User: The target is an outer membrane protein from Helicobacter.

Target sequence: MLGWQVYSAKNWGWNFKAFFGYAGYGSDIKTPDNNTEKFNSSALHYGIEASYLYDFIISQQHTFGMNVGIGYEFGTFIGQKLDTTSLDSYTKTSFISSIGVHYFLNVNHQFWLTYKYKSGYNVGDGGNQNVNGSQLKYSTTPNNVLTFAYAYKF

Starting minibinder: QDREGDSEFWFAFVVAESEFRFRDPNGRPIRVRIRIAPAPSYSYRRRRRRGSESRLRYLLIITIEIQPAEPEPELV

The predicted pose of the binder on its target:
């Protein structure tokens, strides 16, 4: 992940990120004949985010503020399987909305708590494939993420 | 500390990741991912009475991601 943070004034600024990440997804799926099958997918998540930072407590030791942001993400779903059957890859895109709080203790400790909502994964089709004479549609919807981050600055 | 005009650029790369899956008391799935990422950082400070100051720093970033409603694949 690449990040750039700039304060335009003492108490407010901007944070920009370009990210590339990997995630695994899986669940047990109940078939129409009451059997359980395992669905697994891997995903590459990449895109950009831009956040506004506002600090409402600033002292020599403590900074506490809030942040709100937007972004755009690509989700490329690969290596997908239903039990032993491989499924074709697909890519979705999504708008990101975020809101969070941050706390900086001295110059060395940063604490971040951020909620992200990704709206585009609920829209449109994912993958579609003919398997054993049957038409299968499949998608993964990673919409909500709560993130706690700690950064130590040497 | 005066932060006007301060900027910081970093590059974080994940060196370790763990994933845990739980169910809450209502039976809803919860996914937790823990990541560790070192991040070289470049800080730039502009002073009104002096020129620019720059500094190379290092961050260690620990991230905990929680998805209270696990995104489930759909077969239609």
């Amino acid at each position: 992940m690449l990040g750039w943070q700039v304060y335009s004034a003492k108490n407010w600024g901007w944070n920009f990120k370009a990210f590339f990440g990997y995630a695994g997804y899986g669940s047990d799926i109940k078939t129409p004949d009451n059997n359980t099958e395992k669905f697994n997918s891997s995903a590459l998540h990449y895109g950009i985010e831009a956040s506004y930072l506002y600090d409402f407590i600033i002292s020599q030791q403590h900074t506490f503020g809030m942040n709100v942001g937007i972004g755009y993400e690509f989700g490329t779903f690969i290596g997908q399987k239903l039990d032993t059957t491989s499924l074709d890859s697909y890519t979705k895109t999504s708008f990101i909305s975020s809101i969070g709080v941050h706390y900086f203790l001295n110059v060395n400790h940063q604490f971040w708590l951020t909620y992200k909502y990704k709206s585009g994964y609920n829209v449109g089709d994912g993958g579609n494939q003919n398997v054993n004479g049957s038409q299968l549609k499949y998608s993964t919807t990673p919409n909500n993420v709560l993130t706690f981050a700690y950064a130590y600055k040497f | 500390q005066d932060r006007e005009g301060d900027s910081e650029f970093w590059f974080a790369f994940v060196v370790a990741e763990s994933e845990f899956r739980f169910r809450d008391p209502n039976g809803r799935p919860i996914r937790v991912r823990i990541r560790i990422a070192p991040a070289p950082s470049y800080s730039y400070r502009r002073r009104r009475r002096r020129g620019s100051e720059s500094r190379l720093r290092y961050l260690l970033i620990i991230t905990i991601e929680i998805q209270p409603a696990e995104p489930e694949p759909e077969l239609v």

All structures and effects on binding described here come from computational prediction, not from experiment.

The first variant is I62→F. In binder strand 4, I62 pairs its backbone with the target's Y150. What happens?

Model: It ranks far lower than the starting design, which remains the parent. The binder can no longer be placed reliably. Phenylalanine can form the same backbone hydrogen bonds, so its bulk or the loss of a β-branched, strand-favoring side chain may be responsible.

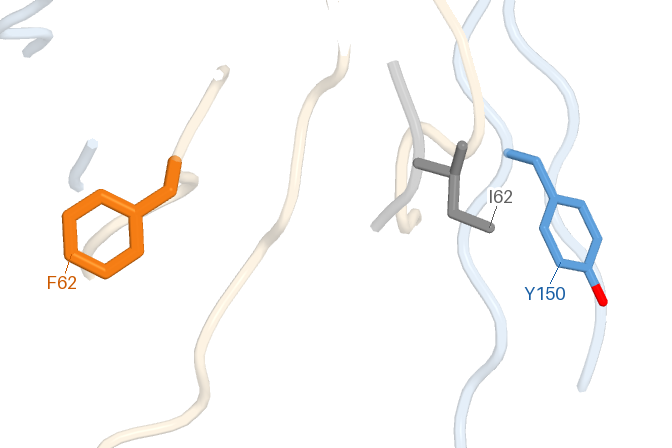
I62→F near target Y150, overlaid on the parent's pose, with the old side chain gray, the new one orange and target residues blue. The close-ups each come from a single predicted structure, whose polar contacts are dashed; the text counts only contacts that most of the models share.

User: What about E65→R? This strand 4 glutamate rests against target V145.

Model: The mutation is predicted to be strongly deleterious, leaving no trustworthy binding geometry. Reversing the charge near the target's K116 and K118 may cause repulsion.

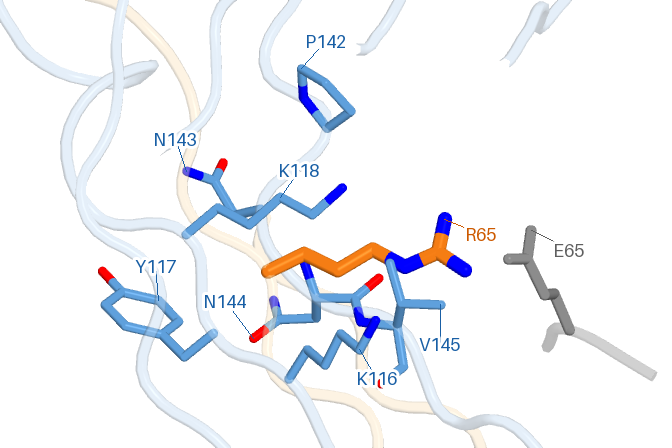
E65→R on the parent's pose, with target K116, K118 and V145.

User: And E19→K, in strand 2, where the glutamate only grazes target G24?

Model: This is a much poorer predicted binder, and its position on the target is uncertain. So slight a contact does not explain that, though extra positive charge might suit this arginine-rich binder badly.

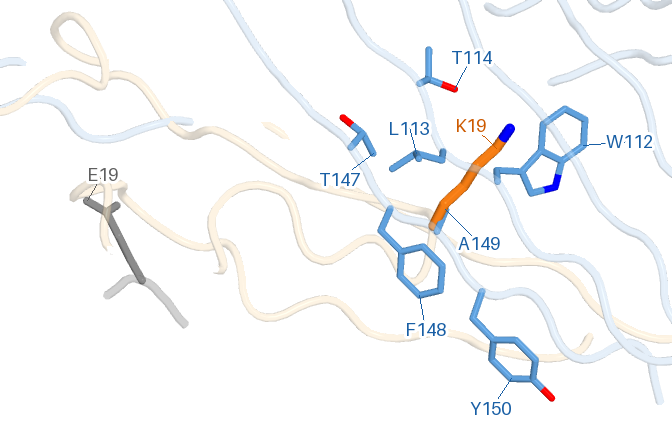
E19→K on the parent's pose, with target W112, T114 and T147 to Y150.

User: Next is E4→R/E65→P. The binder's loop residue E4 touches target A9, and E65 touches target V145.

Model: The pair ranks far lower, with no dependable arrangement of the complex. Proline lacks a backbone NH and could disrupt strand 4, but its effect cannot be separated from the charge reversal.

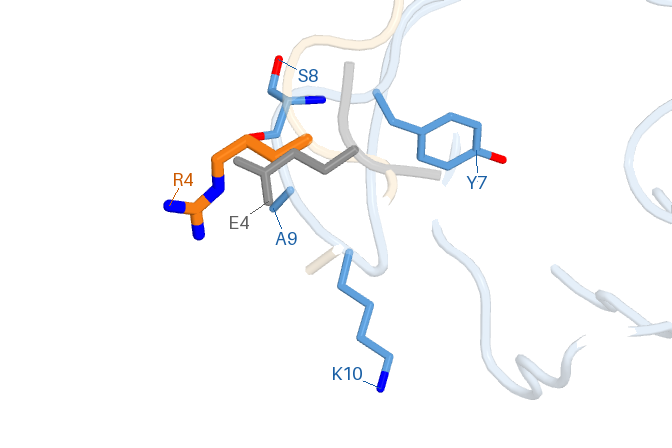
E4→R beside target Y7 to K10.

User: How does F11→W/L60→N fare? F11 in strand 1 lies against target L2, while L60 in strand 4 pairs with the backbone of target Y152.

Model: The modelled interface deteriorates sharply. Both contacts survive and N60 also touches target F154, but the binder shifts and its V76 leaves target K137. Either the larger ring or asparagine's weaker strand preference could contribute.

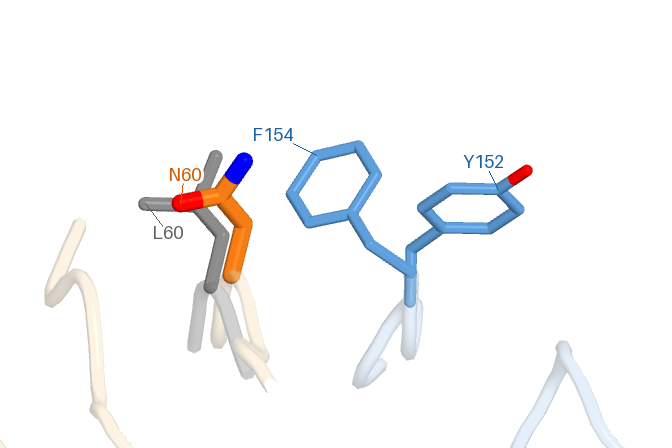
L60→N with target Y152 and F154.

User: What does L75→D do? In strand 5, L75 just brushes target L82 and K137.

Model: It makes a much poorer predicted binder with no well-defined placement. Aspartate is charged and a poor strand former, so it may unsettle this segment even with a target lysine nearby.

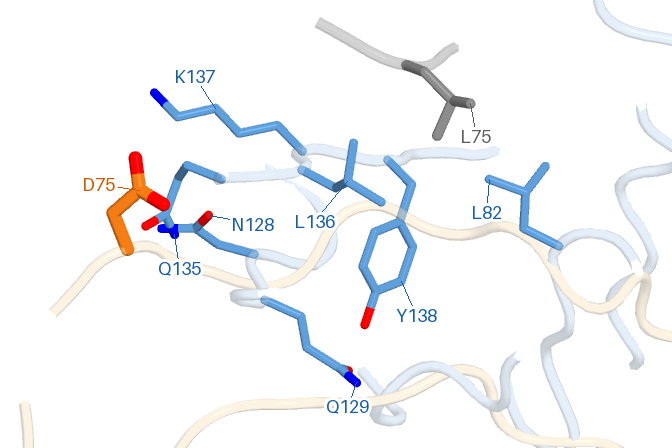
L75→D on the parent's pose, with target L82, L136 and K137.

User: Consider R31→M/L60→E. R31 in strand 3 leans on target Y25, and L60 pairs with target Y152.

Model: Together they are predicted to be strongly deleterious, and the new contacts cannot be read reliably. Losing the arginine could matter, as could putting a charge in place of leucine.

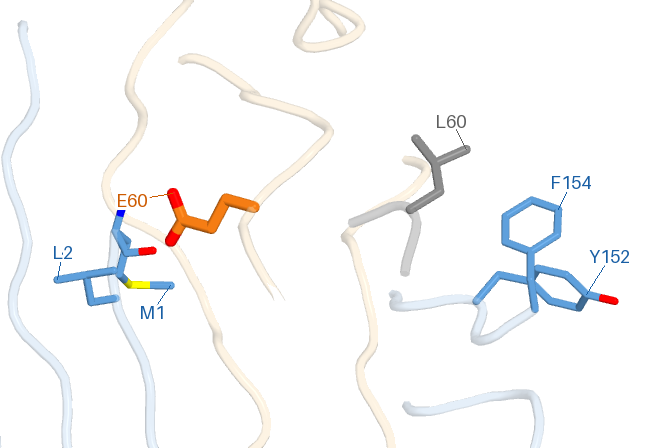
L60→E on the parent's pose, with target M1, L2, Y152 and F154.

User: And I64→V/L75→A? I64 in strand 4 meets target F148 through backbone pairing and packing, while L75 lightly touches target L82 and K137.

Model: This variant ranks far lower, and no convincing complex emerges. Both mutations trim hydrophobic side chains, suggesting that bulk matters at one or both positions.

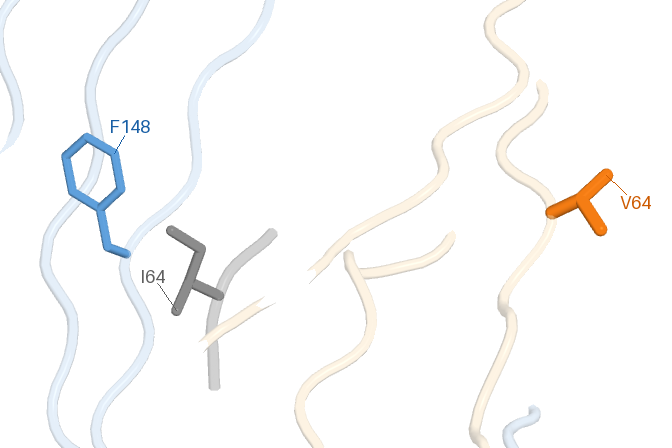
I64→V on the parent's pose, next to target F148.

User: What about A12→G? In strand 1, A12 hydrogen-bonds backbone to backbone with target M1.

Model: The modelled interface deteriorates severely, leaving the binder's position unresolved. Glycine's flexibility probably makes the paired strand harder to hold in shape.

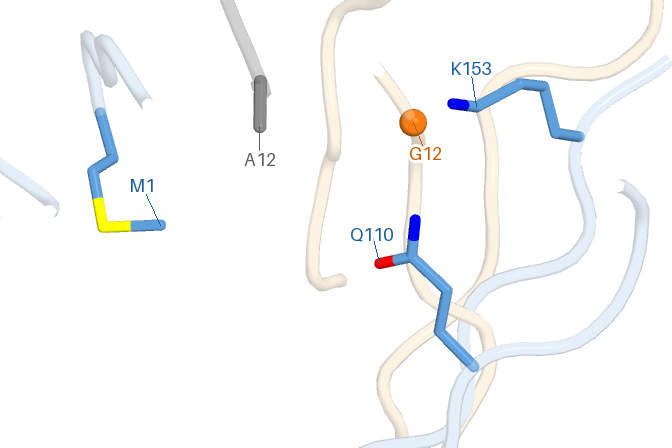
A12→G on the parent's pose, with target M1, Q110 and K153.

User: Next is P73→A, in strand 5, where the proline sits against target F39.

Model: It ranks higher and becomes the parent. A73 still touches F39, while elsewhere binder R35 hydrogen-bonds to the backbone of target Y22, binder T63 meets target A149, and binder Q67 hydrogen-bonds to target Y25. Removing proline's constraint may let strand 5 and the rest of the sheet settle more closely.

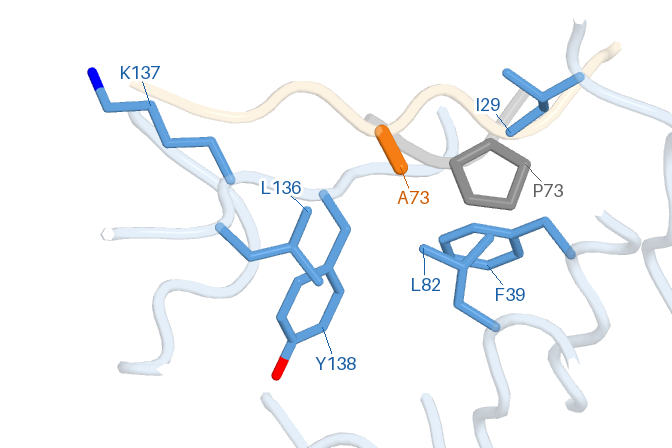
P73→A, with the old binder overlaid on the new pose, near target I29, F39 and Y138.

User: On that parent, how does L60→M/V76→K do? L60 pairs with target Y152, and the terminal V76 pairs with target Q135 and touches K137.

Model: The result is a much poorer predicted binder. M60 keeps its pairing, but K76 now pairs with target K137. The binder shifts, and its R31 and R33 lose contacts with target G24 to G26. A changed strand register may be the cause, though neither mutation is tested alone.

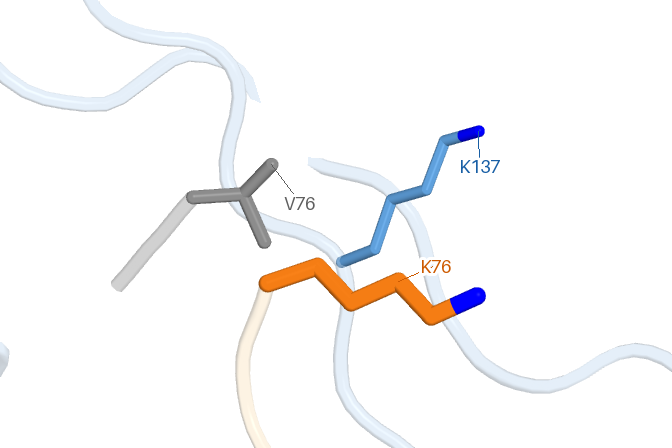
V76→K beside target K137, with the old binder overlaid on the new pose.

User: And E17→Y? This strand 2 glutamate has only marginal contact with target Y22.

Model: It ranks far lower, without a reliable placement. The old contact offers little explanation, although the glutamate might help balance the binder's own arginines.

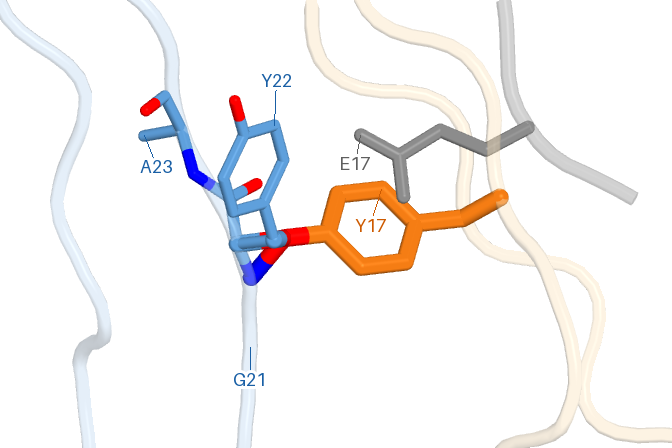
E17→Y near target G21, Y22 and A23.

User: What about D6→E/R21→E? D6 in strand 1 pairs with target Y7, and R21 in strand 2 skims target Y25 and G26.

Model: The modelled interface improves, and both mutations join the parent. E6 keeps the pairing and E21 grazes target G26. Binder Q1 gains contacts with target Q60 and Q61, while binder R3 loses its bonds to target K10 and D55, and binder S7 its hydrogen bond to target W4. Glutamate's better strand preference over aspartate could help, as could the reduced positive charge, but the effects are not separated.

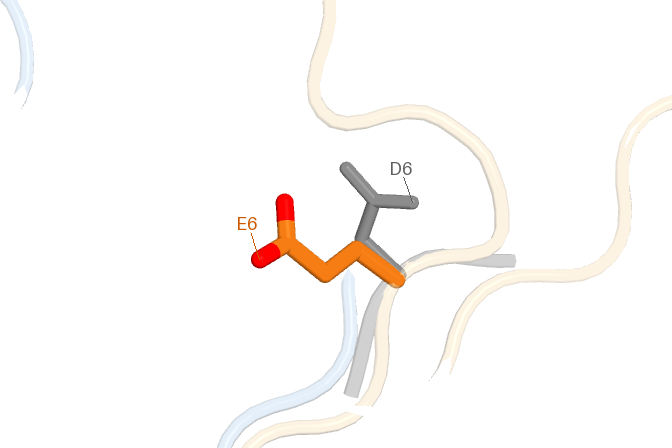
D6→E, with no target residue close enough to be drawn.

User: How does Y58→P fare? In strand 4, Y58 pairs with and lies against target F154.

Model: It is predicted to be neutral, and the parent stays as it is. Proline retains both contacts, which suggests that the aromatic ring is dispensable at this end of the paired stretch.

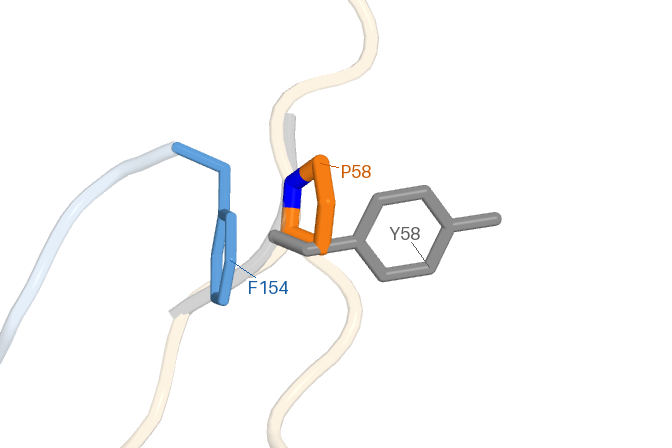
Y58→P next to target F154.

User: And I61→E, also in strand 4? The isoleucine hardly reaches target Y150 and A151.

Model: The variant ranks far lower. E61 makes only glancing contacts with target M1 and A149 to A151. Binder R3 gains bonds to target Y7 and D55, but binder Q1 leaves target Q60 and Q61. A charge is probably costly in such nonpolar surroundings.

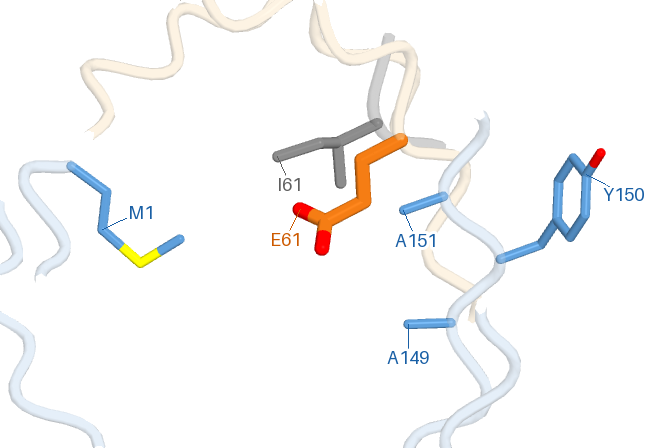
I61→E with target M1, A149, Y150 and A151.

User: What does Q67→E do? This strand 4 glutamine hydrogen-bonds to target Y25 and nestles against Y25, P142 and V145.

Model: It gives a better predicted binder, which becomes the parent. The contacts are unchanged, so they do not explain the gain. The similarly shaped carboxylate may accept a stronger hydrogen bond from the tyrosine or improve the charge balance.

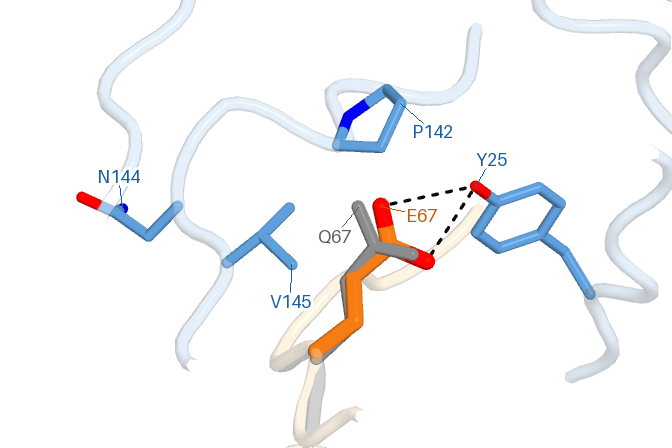
Q67→E among target Y25, P142, N144 and V145.

User: Consider F9→E, where the strand 1 phenylalanine rests on target W4.

Model: This is predicted to be deleterious. E9 still touches W4. Binder R3 trades target F104 for K10 and D55, binder P68 gains target P142, and binder Q1 loses target N106. Glutamate is probably a poorer partner for tryptophan than an aromatic ring is.

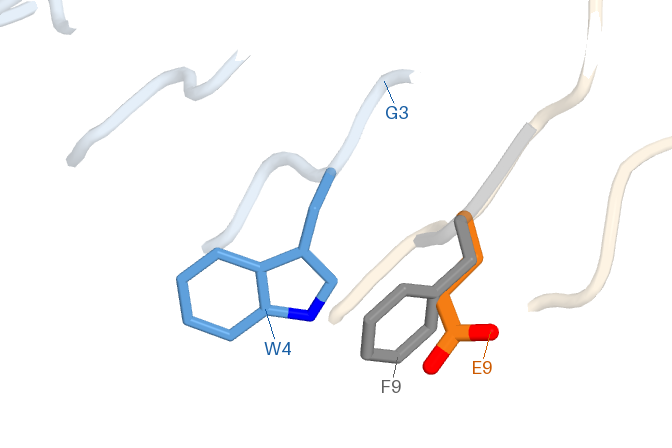
F9→E beside target G3 and W4.

User: What about R33→M/A73→V? R33 in strand 3 touches target A23 and hydrogen-bonds to the G24 backbone, while A73 contacts target F39 and Y138.

Model: The modelled interface deteriorates greatly. M33 only brushes target Y22 and A23, and V73 contacts target I29 and F39. Binder R35 and R57 lose their hydrogen bonds to target Y22 and F154. Methionine's inability to replace arginine's hydrogen bond may matter, as may valine's added bulk.

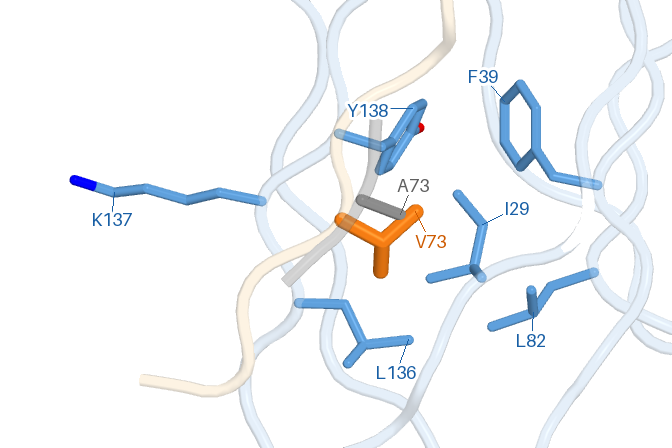
A73→V with target I29, F39 and Y138.

User: And S7→A? In the current parent, this strand 1 serine hydrogen-bonds to target W4 and touches V6.

Model: It ranks lower. A7 keeps only the V6 contact, and binder E6 loses its pairing with target Y7. Binder Q1 stops packing against target N106, and binder R3 exchanges target F104 for K10 and D55. The hydroxyl may help keep this strand aligned.

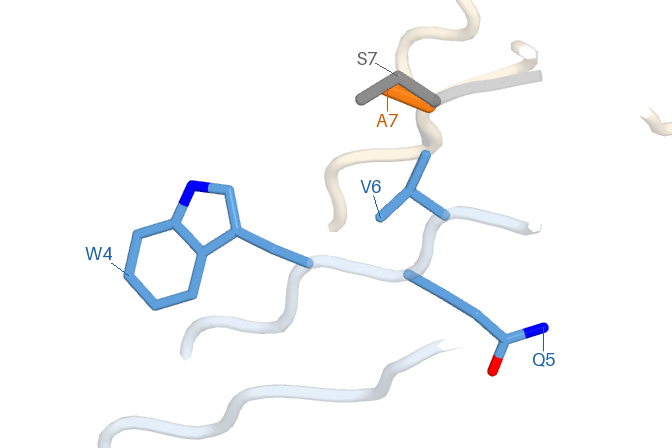
S7→A near target W4, Q5 and V6.

User: Which design is best overall?

Model: The one carrying D6→E/R21→E/Q67→E/P73→A ranks far higher than the start and has a confidently predicted interface.

Its sequence is: QDREGESEFWFAFVVAESEFEFRDPNGRPIRVRIRIAPAPSYSYRRRRRRGSESRLRYLLIITIEIEPAEPEAELV

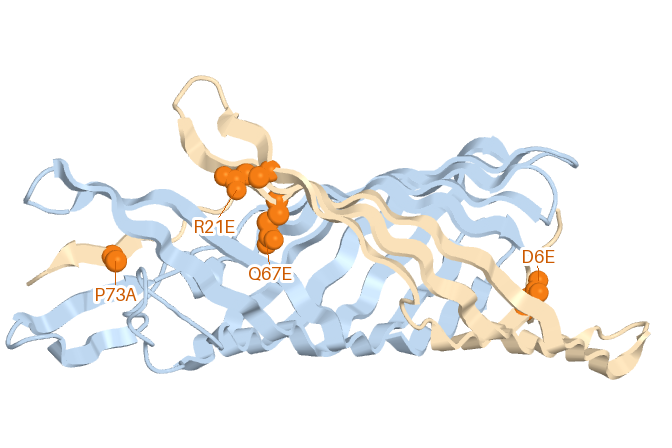
The final complex, with the target pale blue, the binder pale orange and the side chains that differ from the start as orange spheres.

User: What does this target want from a binder?

Model: The predictions favor a sheet that pairs with the target's exposed strand edges. Binder residues 5 to 12 run along target Y7 to M1, residues 58 to 66 along target F154 to L146, and residues 72 to 76 along target S139 to Q135.

On the binder, they favor aromatic F9 and the S7 hydroxyl beside target W4, aliphatic side chains at 61, 62 and 75, and alanine over proline at 73, against target F39. The best model also holds target Y22 to G26 with binder R31, R33, R35 and E67. Glutamate is preferred to the alternatives tried at 17, 19, 65 and 67, while E6 and E21 are supported only as a pair.

Negative charge is not favored everywhere, since it fares badly in place of hydrophobic residues at 9, 61 and 75. The predictions also argue against positive charge at 19 or 65, glycine at 12 and phenylalanine at 62. Even a residue that scarcely touches the target, or bonds only through its backbone, can be costly to change.